Biochemist: The target is a bacterial RidA family protein: MEFINDKNAPAPLGHYTDAIRSGNTLYLSGQGPFGKSGELVGTNIAEQTEQAMQNLESLLDSAGLSIKNVVKASVYLANWDDFAGYNEVYKKYMGDHKPARATVEVSHIAMGALIEMVFTAEFS

The starting binder is an antibody Fv, numbered sequentially along each chain: VH: EVQLVQSGAEVKKPGASVKVSCKASGYTLTKYFMHWVRQAPGQGLEWIGGINPKVGYTIYRRKFQGRVTMTADTSTSTVYMELSSLRSEDTAVYYCARLTGIQLEYWGQGTLVTVSS VL: DVQVTQSPSSLSASVGDRVTITCRSSQSLANKRGIQFLSWYLHKPGKAPQLLIYEGSKRGSGVPDRFSGSGSGTDFTLTISSLQPEDFATYYCMQTRKDPYTFGQGTKVEIK

In silico complex, binder last:
Amino acid sequence: MEFINDKNAPAPLGHYTDAIRSGNTLYLSGQGPFGKSGELVGTNIAEQTEQAMQNLESLLDSAGLSIKNVVKASVYLANWDDFAGYNEVYKKYMGDHKPARATVEVSHIAMGALIEMVFTAEFS
Amino acid sequence: EVQLVQSGAEVKKPGASVKVSCKASGYTLTKYFMHWVRQAPGQGLEWIGGINPKVGYTIYRRKFQGRVTMTADTSTSTVYMELSSLRSEDTAVYYCARLTGIQLEYWGQGTLVTVSS
Amino acid sequence: DVQVTQSPSSLSASVGDRVTITCRSSQSLANKRGIQFLSWYLHKPGKAPQLLIYEGSKRGSGVPDRFSGSGSGTDFTLTISSLQPEDFATYYCMQTRKDPYTFGQGTKVEIK
């Protein structure tokens, strides 16, 4: 089991690691719209999804992977009305790559964020 | 240091279009949304919209929908705002501004667009 | 649309004076975690606007200590503790809580 932390992300402030490799699978911590200093980035769903996807790419890169290695996405929205806005940004990042995906509405996300996403990736 | 340098002043007739550029340096253009704000003579500041330069996603204030187009050229680190069907009330100084966090932290020097007969 | 209203529209002051400007919003600018989507800008003719305060109370990079922001929800205040010659300008608050993003009408601070 290998523990991976992204040096471009803020140090974990809670009891978690940025990502864990177990066998051929990478388990990523939740990705939200947070900058390197832990600040909320973005005023709307499109801006926040953009930052969360940038954070995903940075963490994947720290493990030598890219978006094409993502196999599963769990997406948590603070407001279901934001589905279309989040999905437009998400699709542009994923392109033709289509991970298994679930999206649900939740009552609370850290910092009052509009979105948080949990990904699983696989090494080739 | 972050700098946003805009194109020079423009004089246009009603019904024409104008395209203002905003060249970014000191940071990676594709990591931040760019917003546009204008100020008509004797008036306050008015938000126009914004663009994600990485993927081209745009959001426009409703009153400008259909007349404004924002684009980005990542190879030159430049964003553009084009406003069509110009009217005399579109006379204003137009600013680009980079979103950092939830605020507009860095601003261009402004571009005066004058619309007159 | 969310309306933000500044008071006063203008004021005259001398160097060294304490200046207070208010911004009132028609809706709360806080999210569920209390982050205030309100910023303050300084603007002089012929120059770019300059960020002073973000998230209601945090000073922007390089902004002098004499500038402070306070308030939450619908009521916000910008305070200049001791006005300097370079502070004569128009001040704007801006909300980014709801589309369309809106500015206050501005407060012109003039030399007495």

How does it sit?

Structural biologist: The structures and binding outcomes here are all computed predictions, not measurements. The heavy chain mainly covers a helical surface rich in glutamates, including target Glu47, Glu50, Glu57 and Glu88. Its CDR-H3 and the light chain meet the target loop from Leu40 to Asn44, while CDR-L1 also reaches the loop around target Met111.

Biochemist: Should heavy Gly101→Trp be considered a gain-of-binding variant?

Structural biologist: No, it is predicted to lose binding badly. This CDR-H3 glycine makes a backbone-to-backbone hydrogen bond with target Gly42, and the tryptophan variant has no reliable pose. Such a close approach probably leaves little room for a bulky ring.

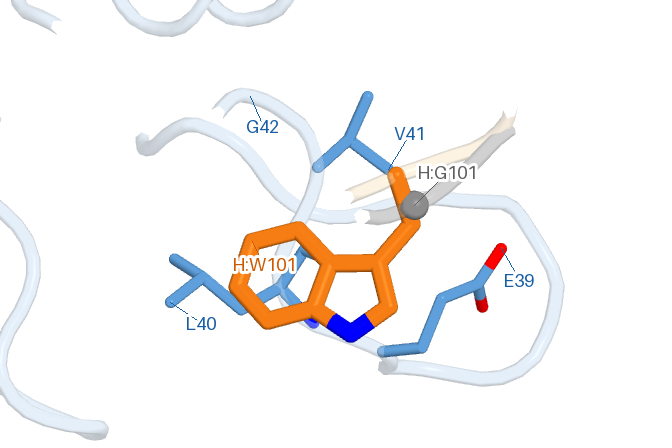
Heavy Gly101→Trp overlaid on the parent pose near target Leu40, Val41 and Gly42, with the old residue gray, the new one orange and the target blue. Only one of the repeated predictions is pictured each time, with dashes for its possible hydrogen bonds; the description keeps to bonds found in a majority of the models.

Biochemist: Does heavy Lys54→Trp impair binding?

Structural biologist: Yes, predicted binding is severely impaired. In CDR-H2, the lysine forms a salt bridge with target Glu57 and lies against target Tyr93. With tryptophan, the binder cannot be placed confidently, plausibly because the charge pair is gone.

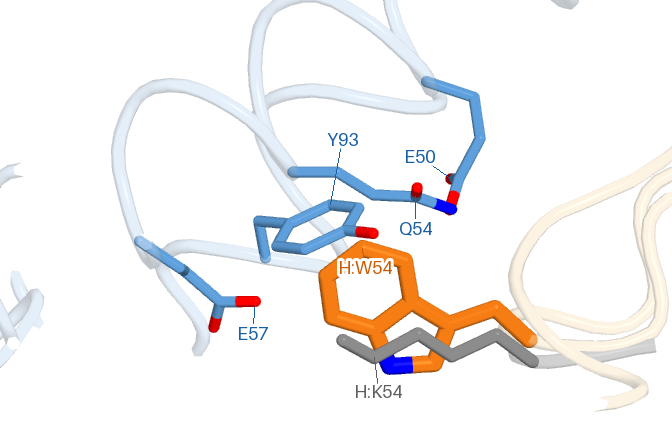
Heavy Lys54→Trp overlaid on the parent pose near target Glu57 and Tyr93.

Biochemist: Would swapping the parent sequence for heavy Lys31→Tyr improve our hit?

Structural biologist: No, it is a large predicted setback. This CDR-H1 lysine bonds to target Gln54 through its backbone, which tyrosine could also do, so that contact doesn't explain the result. The variant's pose is uncertain, though losing positive charge near an acidic surface may matter.

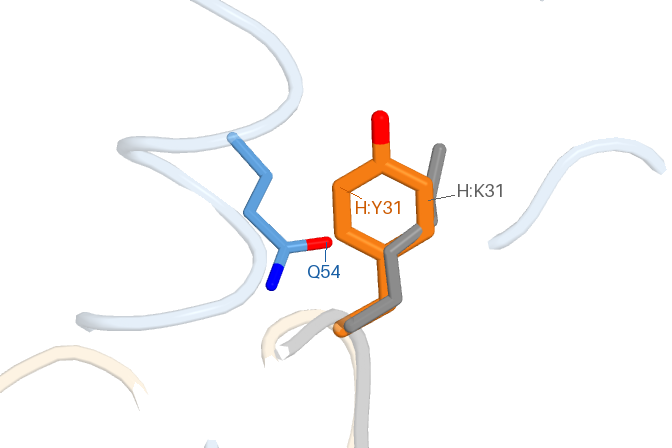
Heavy Lys31→Tyr overlaid on the parent pose beside target Gln54.

Biochemist: Is heavy Phe33→Trp a gain-of-binding edit?

Structural biologist: No, computed binding falls sharply. The CDR-H1 phenylalanine rests on target Ala46, Glu47 and Glu50, whereas tryptophan yields no dependable arrangement. The larger ring may not fit against this helix.

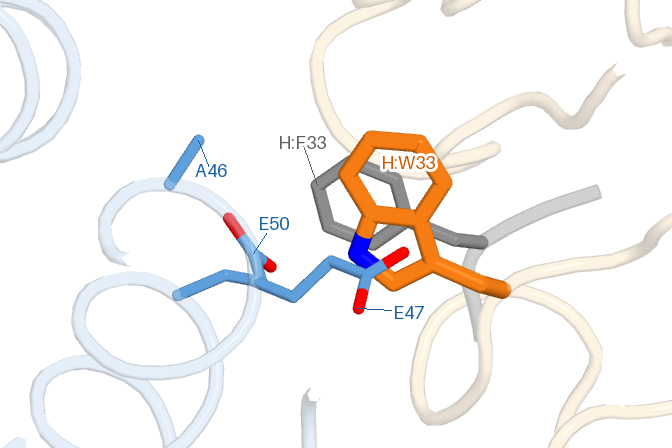
Heavy Phe33→Trp with target Ala46, Glu47 and Glu50.

Biochemist: Does heavy Tyr57→Phe weaken binding?

Structural biologist: Yes, greatly, in the prediction. This CDR-H2 tyrosine leans on target Ala46 and Glu88, and the docking becomes doubtful with phenylalanine. Only a hydroxyl is removed, but it has no modelled hydrogen bond to the target, so the cause is unclear.

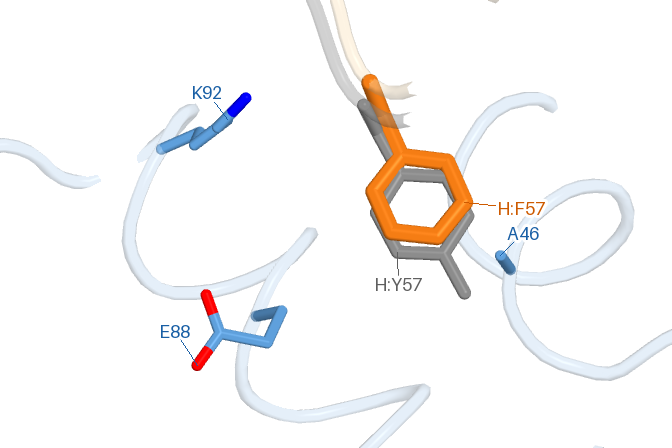
Heavy Tyr57→Phe with target Ala46, Glu88 and Lys92.

Biochemist: Would light Tyr101→Leu improve on the parent sequence?

Structural biologist: No, a major setback is predicted. The CDR-L3 tyrosine hydrogen-bonds to target Thr43 and Asn44. Leucine's side chain cannot serve those polar partners, which may be why no convincing complex emerges.

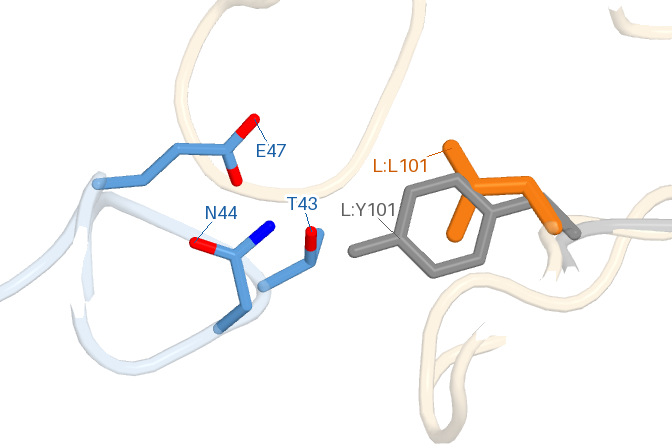
Light Tyr101→Leu overlaid on the parent pose near target Thr43, Asn44 and Glu47.

Biochemist: Does heavy Lys54→Leu count as a gain in binding?

Structural biologist: No, it is a large predicted loss, with no settled pose. Leucine might mimic lysine's hydrocarbon stem against target Tyr93, but it cannot pair with target Glu57. Together with the tryptophan result, this suggests that the charge matters.

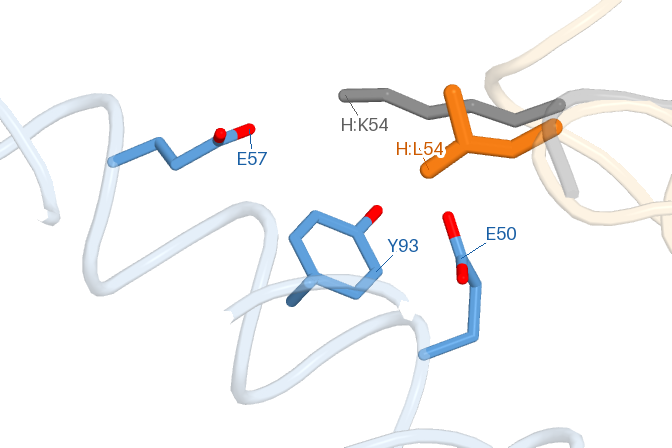
Heavy Lys54→Leu overlaid on the parent pose near target Glu50, Glu57 and Tyr93.

Biochemist: Is binding impaired by heavy Phe33→Thr?

Structural biologist: Yes, it is expected to be far weaker, and the binder's placement is unreliable. Threonine is probably too small to cover target Ala46, Glu47 and Glu50 as the ring does. With larger and smaller replacements both faring poorly, this site seems to select for shape.

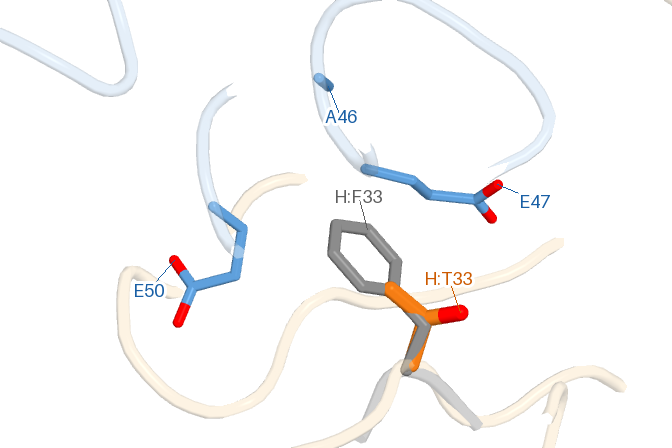
Heavy Phe33→Thr overlaid on the parent pose near target Ala46, Glu47 and Glu50.

Biochemist: Would switching to light Tyr101→Lys improve our hit?

Structural biologist: Yes, it is a large predicted improvement, and it becomes the parent sequence. Lysine keeps a hydrogen bond to target Thr43, lies against that residue and adds a salt bridge to target Glu47. It gives up tyrosine's bond to target Asn44, but light Asp99 now supplies one. Unlike leucine, lysine offers a charged, hydrogen-bonding tip, which likely suits this junction of polar loop and acidic helix.

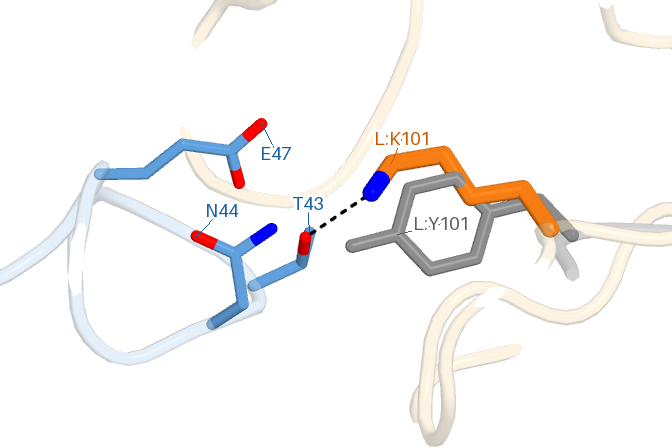
Light Tyr101→Lys with target Thr43, Asn44 and Glu47.

Biochemist: On that background, is light Asp99→Thr a gain-of-binding variant?

Structural biologist: No, modelled binding drops steeply. The CDR-L3 aspartate hydrogen-bonds to target Asn44, while threonine only grazes it. A hydroxyl on a short, branched side chain apparently cannot replace the carboxylate.

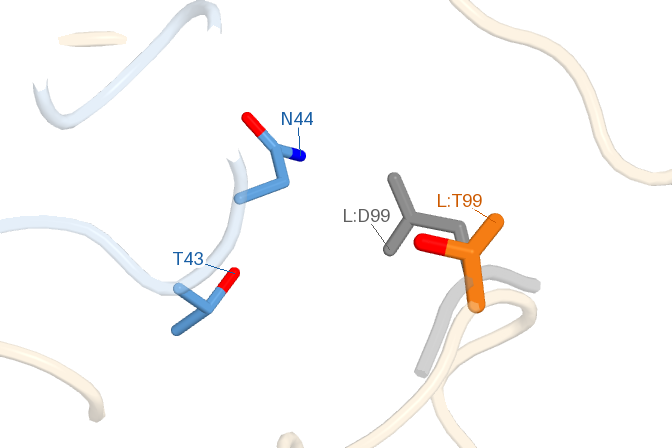
Light Asp99→Thr with target Thr43 and Asn44.

Biochemist: Does light Asp99→Tyr impair binding?

Structural biologist: Yes, the predicted damage is severe. No trustworthy pose remains, and tyrosine is probably too long to meet target Asn44 where aspartate does.

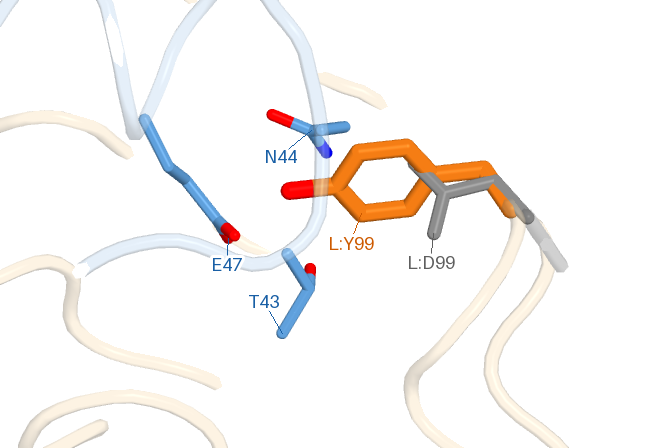
Light Asp99→Tyr overlaid on the parent pose near target Thr43, Asn44 and Glu47.

Biochemist: Would light Asp99→Ala serve us better than the parent sequence?

Structural biologist: No, it is a large computed setback, with an uncertain pose. Alanine adds no bulk but removes the group that bonds to target Asn44. Crowding alone is therefore unlikely to explain these rounds, and the carboxylate itself appears important.

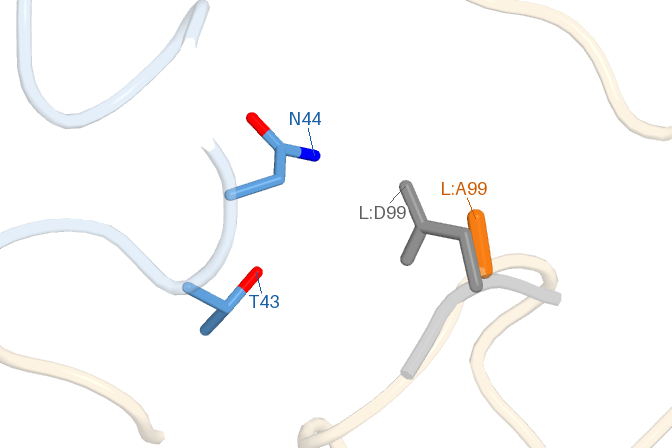
Light Asp99→Ala with target Thr43 and Asn44.

Biochemist: Should light Ile35→Val be called a gain in binding?

Structural biologist: No, predicted binding is about the same, so isoleucine stays. In CDR-L1 it touches target Leu40 and Met111, while the shorter valine reaches only Met111. The Leu40 contact seems to contribute little from this position.

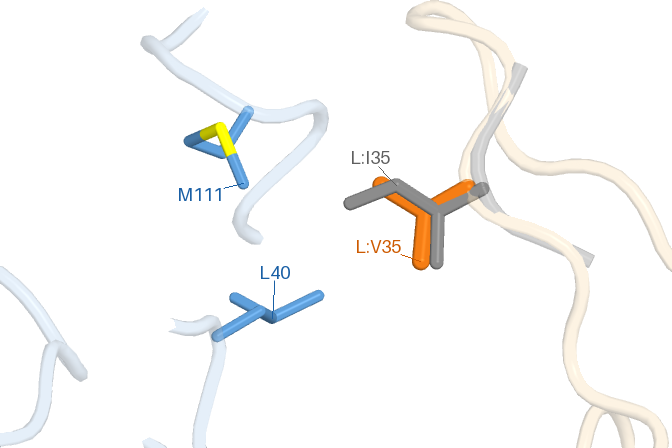
Light Ile35→Val with target Leu40 and Met111.

Biochemist: Does heavy Val55→Ile hurt binding?

Structural biologist: No, it improves predicted binding and is carried forward. The CDR-H2 valine sits against target Lys92, and isoleucine keeps that contact while reaching target Val89. Heavy Ile102 also picks up target Leu40. The extra carbon plausibly fills a hydrophobic gap beside the helix.

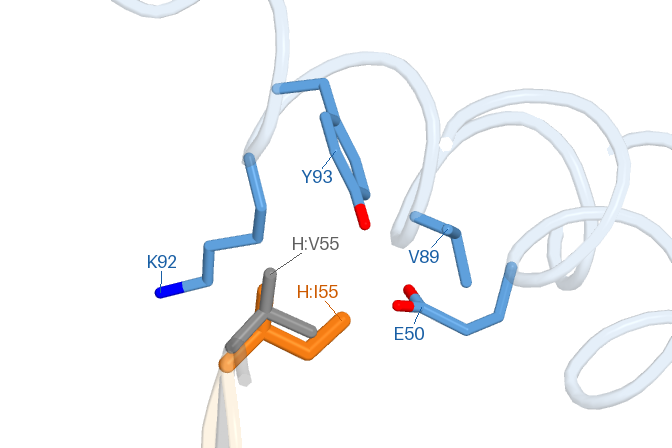
Heavy Val55→Ile with target Val89, Lys92 and Tyr93.

Biochemist: Would adopting heavy Asn52→Ala improve our hit?

Structural biologist: Yes, it is a predicted improvement and joins the parent sequence. This CDR-H2 position loses its hydrogen bond to target Glu50 but still touches it. Heavy Ile55 gains contact with target Tyr93, and heavy Tyr57 with target Val89. Meanwhile, heavy Lys31 loses its backbone bond to target Gln54, and light Phe37 loses contact with target Leu40. The smaller residue may let the loop settle more snugly, outweighing those losses.

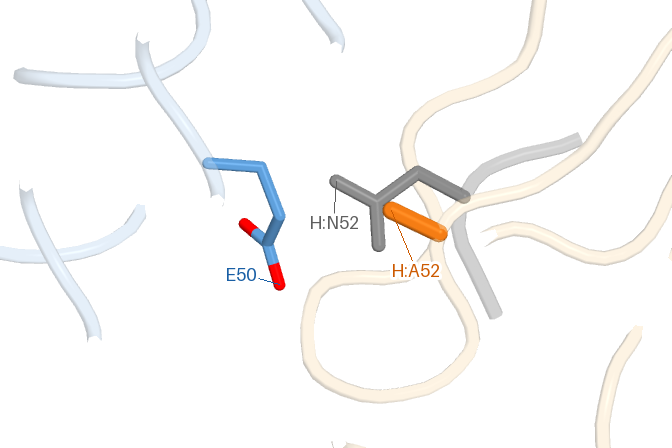
Heavy Asn52→Ala with target Glu50.

Biochemist: Is light Arg33→Gly a gain-of-binding edit?

Structural biologist: No, it is predicted to be roughly neutral, and arginine is retained. The CDR-L1 arginine rests on target Met111 and Gly112, which glycine hardly reaches, while light Phe37 regains target Leu40. Either the arginine adds little or the regained contact compensates.

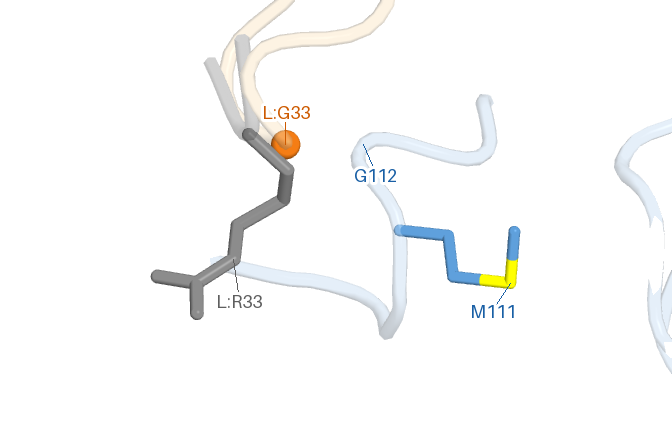
Light Arg33→Gly with target Met111 and Gly112.

Biochemist: Which design comes out best overall?

Structural biologist: The one with heavy Asn52→Ala/Val55→Ile and light Tyr101→Lys. It is predicted to bind far better than the start, with a confidently modelled interface.

Its sequence is: VH: EVQLVQSGAEVKKPGASVKVSCKASGYTLTKYFMHWVRQAPGQGLEWIGGIAPKIGYTIYRRKFQGRVTMTADTSTSTVYMELSSLRSEDTAVYYCARLTGIQLEYWGQGTLVTVSS VL: DVQVTQSPSSLSASVGDRVTITCRSSQSLANKRGIQFLSWYLHKPGKAPQLLIYEGSKRGSGVPDRFSGSGSGTDFTLTISSLQPEDFATYYCMQTRKDPKTFGQGTKVEIK

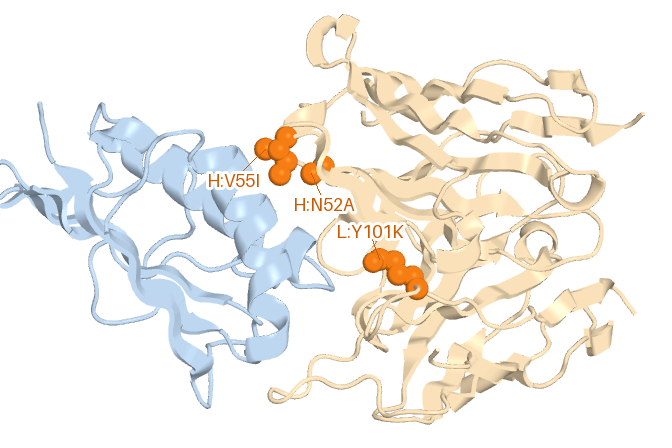
The final complex, with the target pale blue, the binder pale orange, and heavy Ala52, heavy Ile55 and light Lys101 as orange spheres.

Biochemist: So what does this target want from a binder?

Structural biologist: The predictions favor positive charges placed against its helical glutamates: light Lys101 at target Glu47 and heavy Lys54 at target Glu57. Along the adjoining loop they favor precise hydrogen bonding, with light Lys101 meeting target Thr43, light Asp99 meeting target Asn44, and the backbone of heavy Gly101 meeting target Gly42.

On the helices, they favor closely fitted packing. That means phenylalanine at heavy 33 over target Ala46, Glu47 and Glu50, a small alanine at heavy 52, isoleucine at heavy 55 against target Val89, Lys92 and Tyr93, and tyrosine at heavy 57. Light positions 33 and 35, near target Met111, each appear to tolerate a smaller residue.

They argue against bulk at heavy 101, hydrophobic residues in place of the salt-bridging lysines, resizing heavy Phe33 and removing the light Asp99 carboxylate. They also disfavor tyrosine at heavy 31 and phenylalanine at heavy 57, although the contacts do not show why.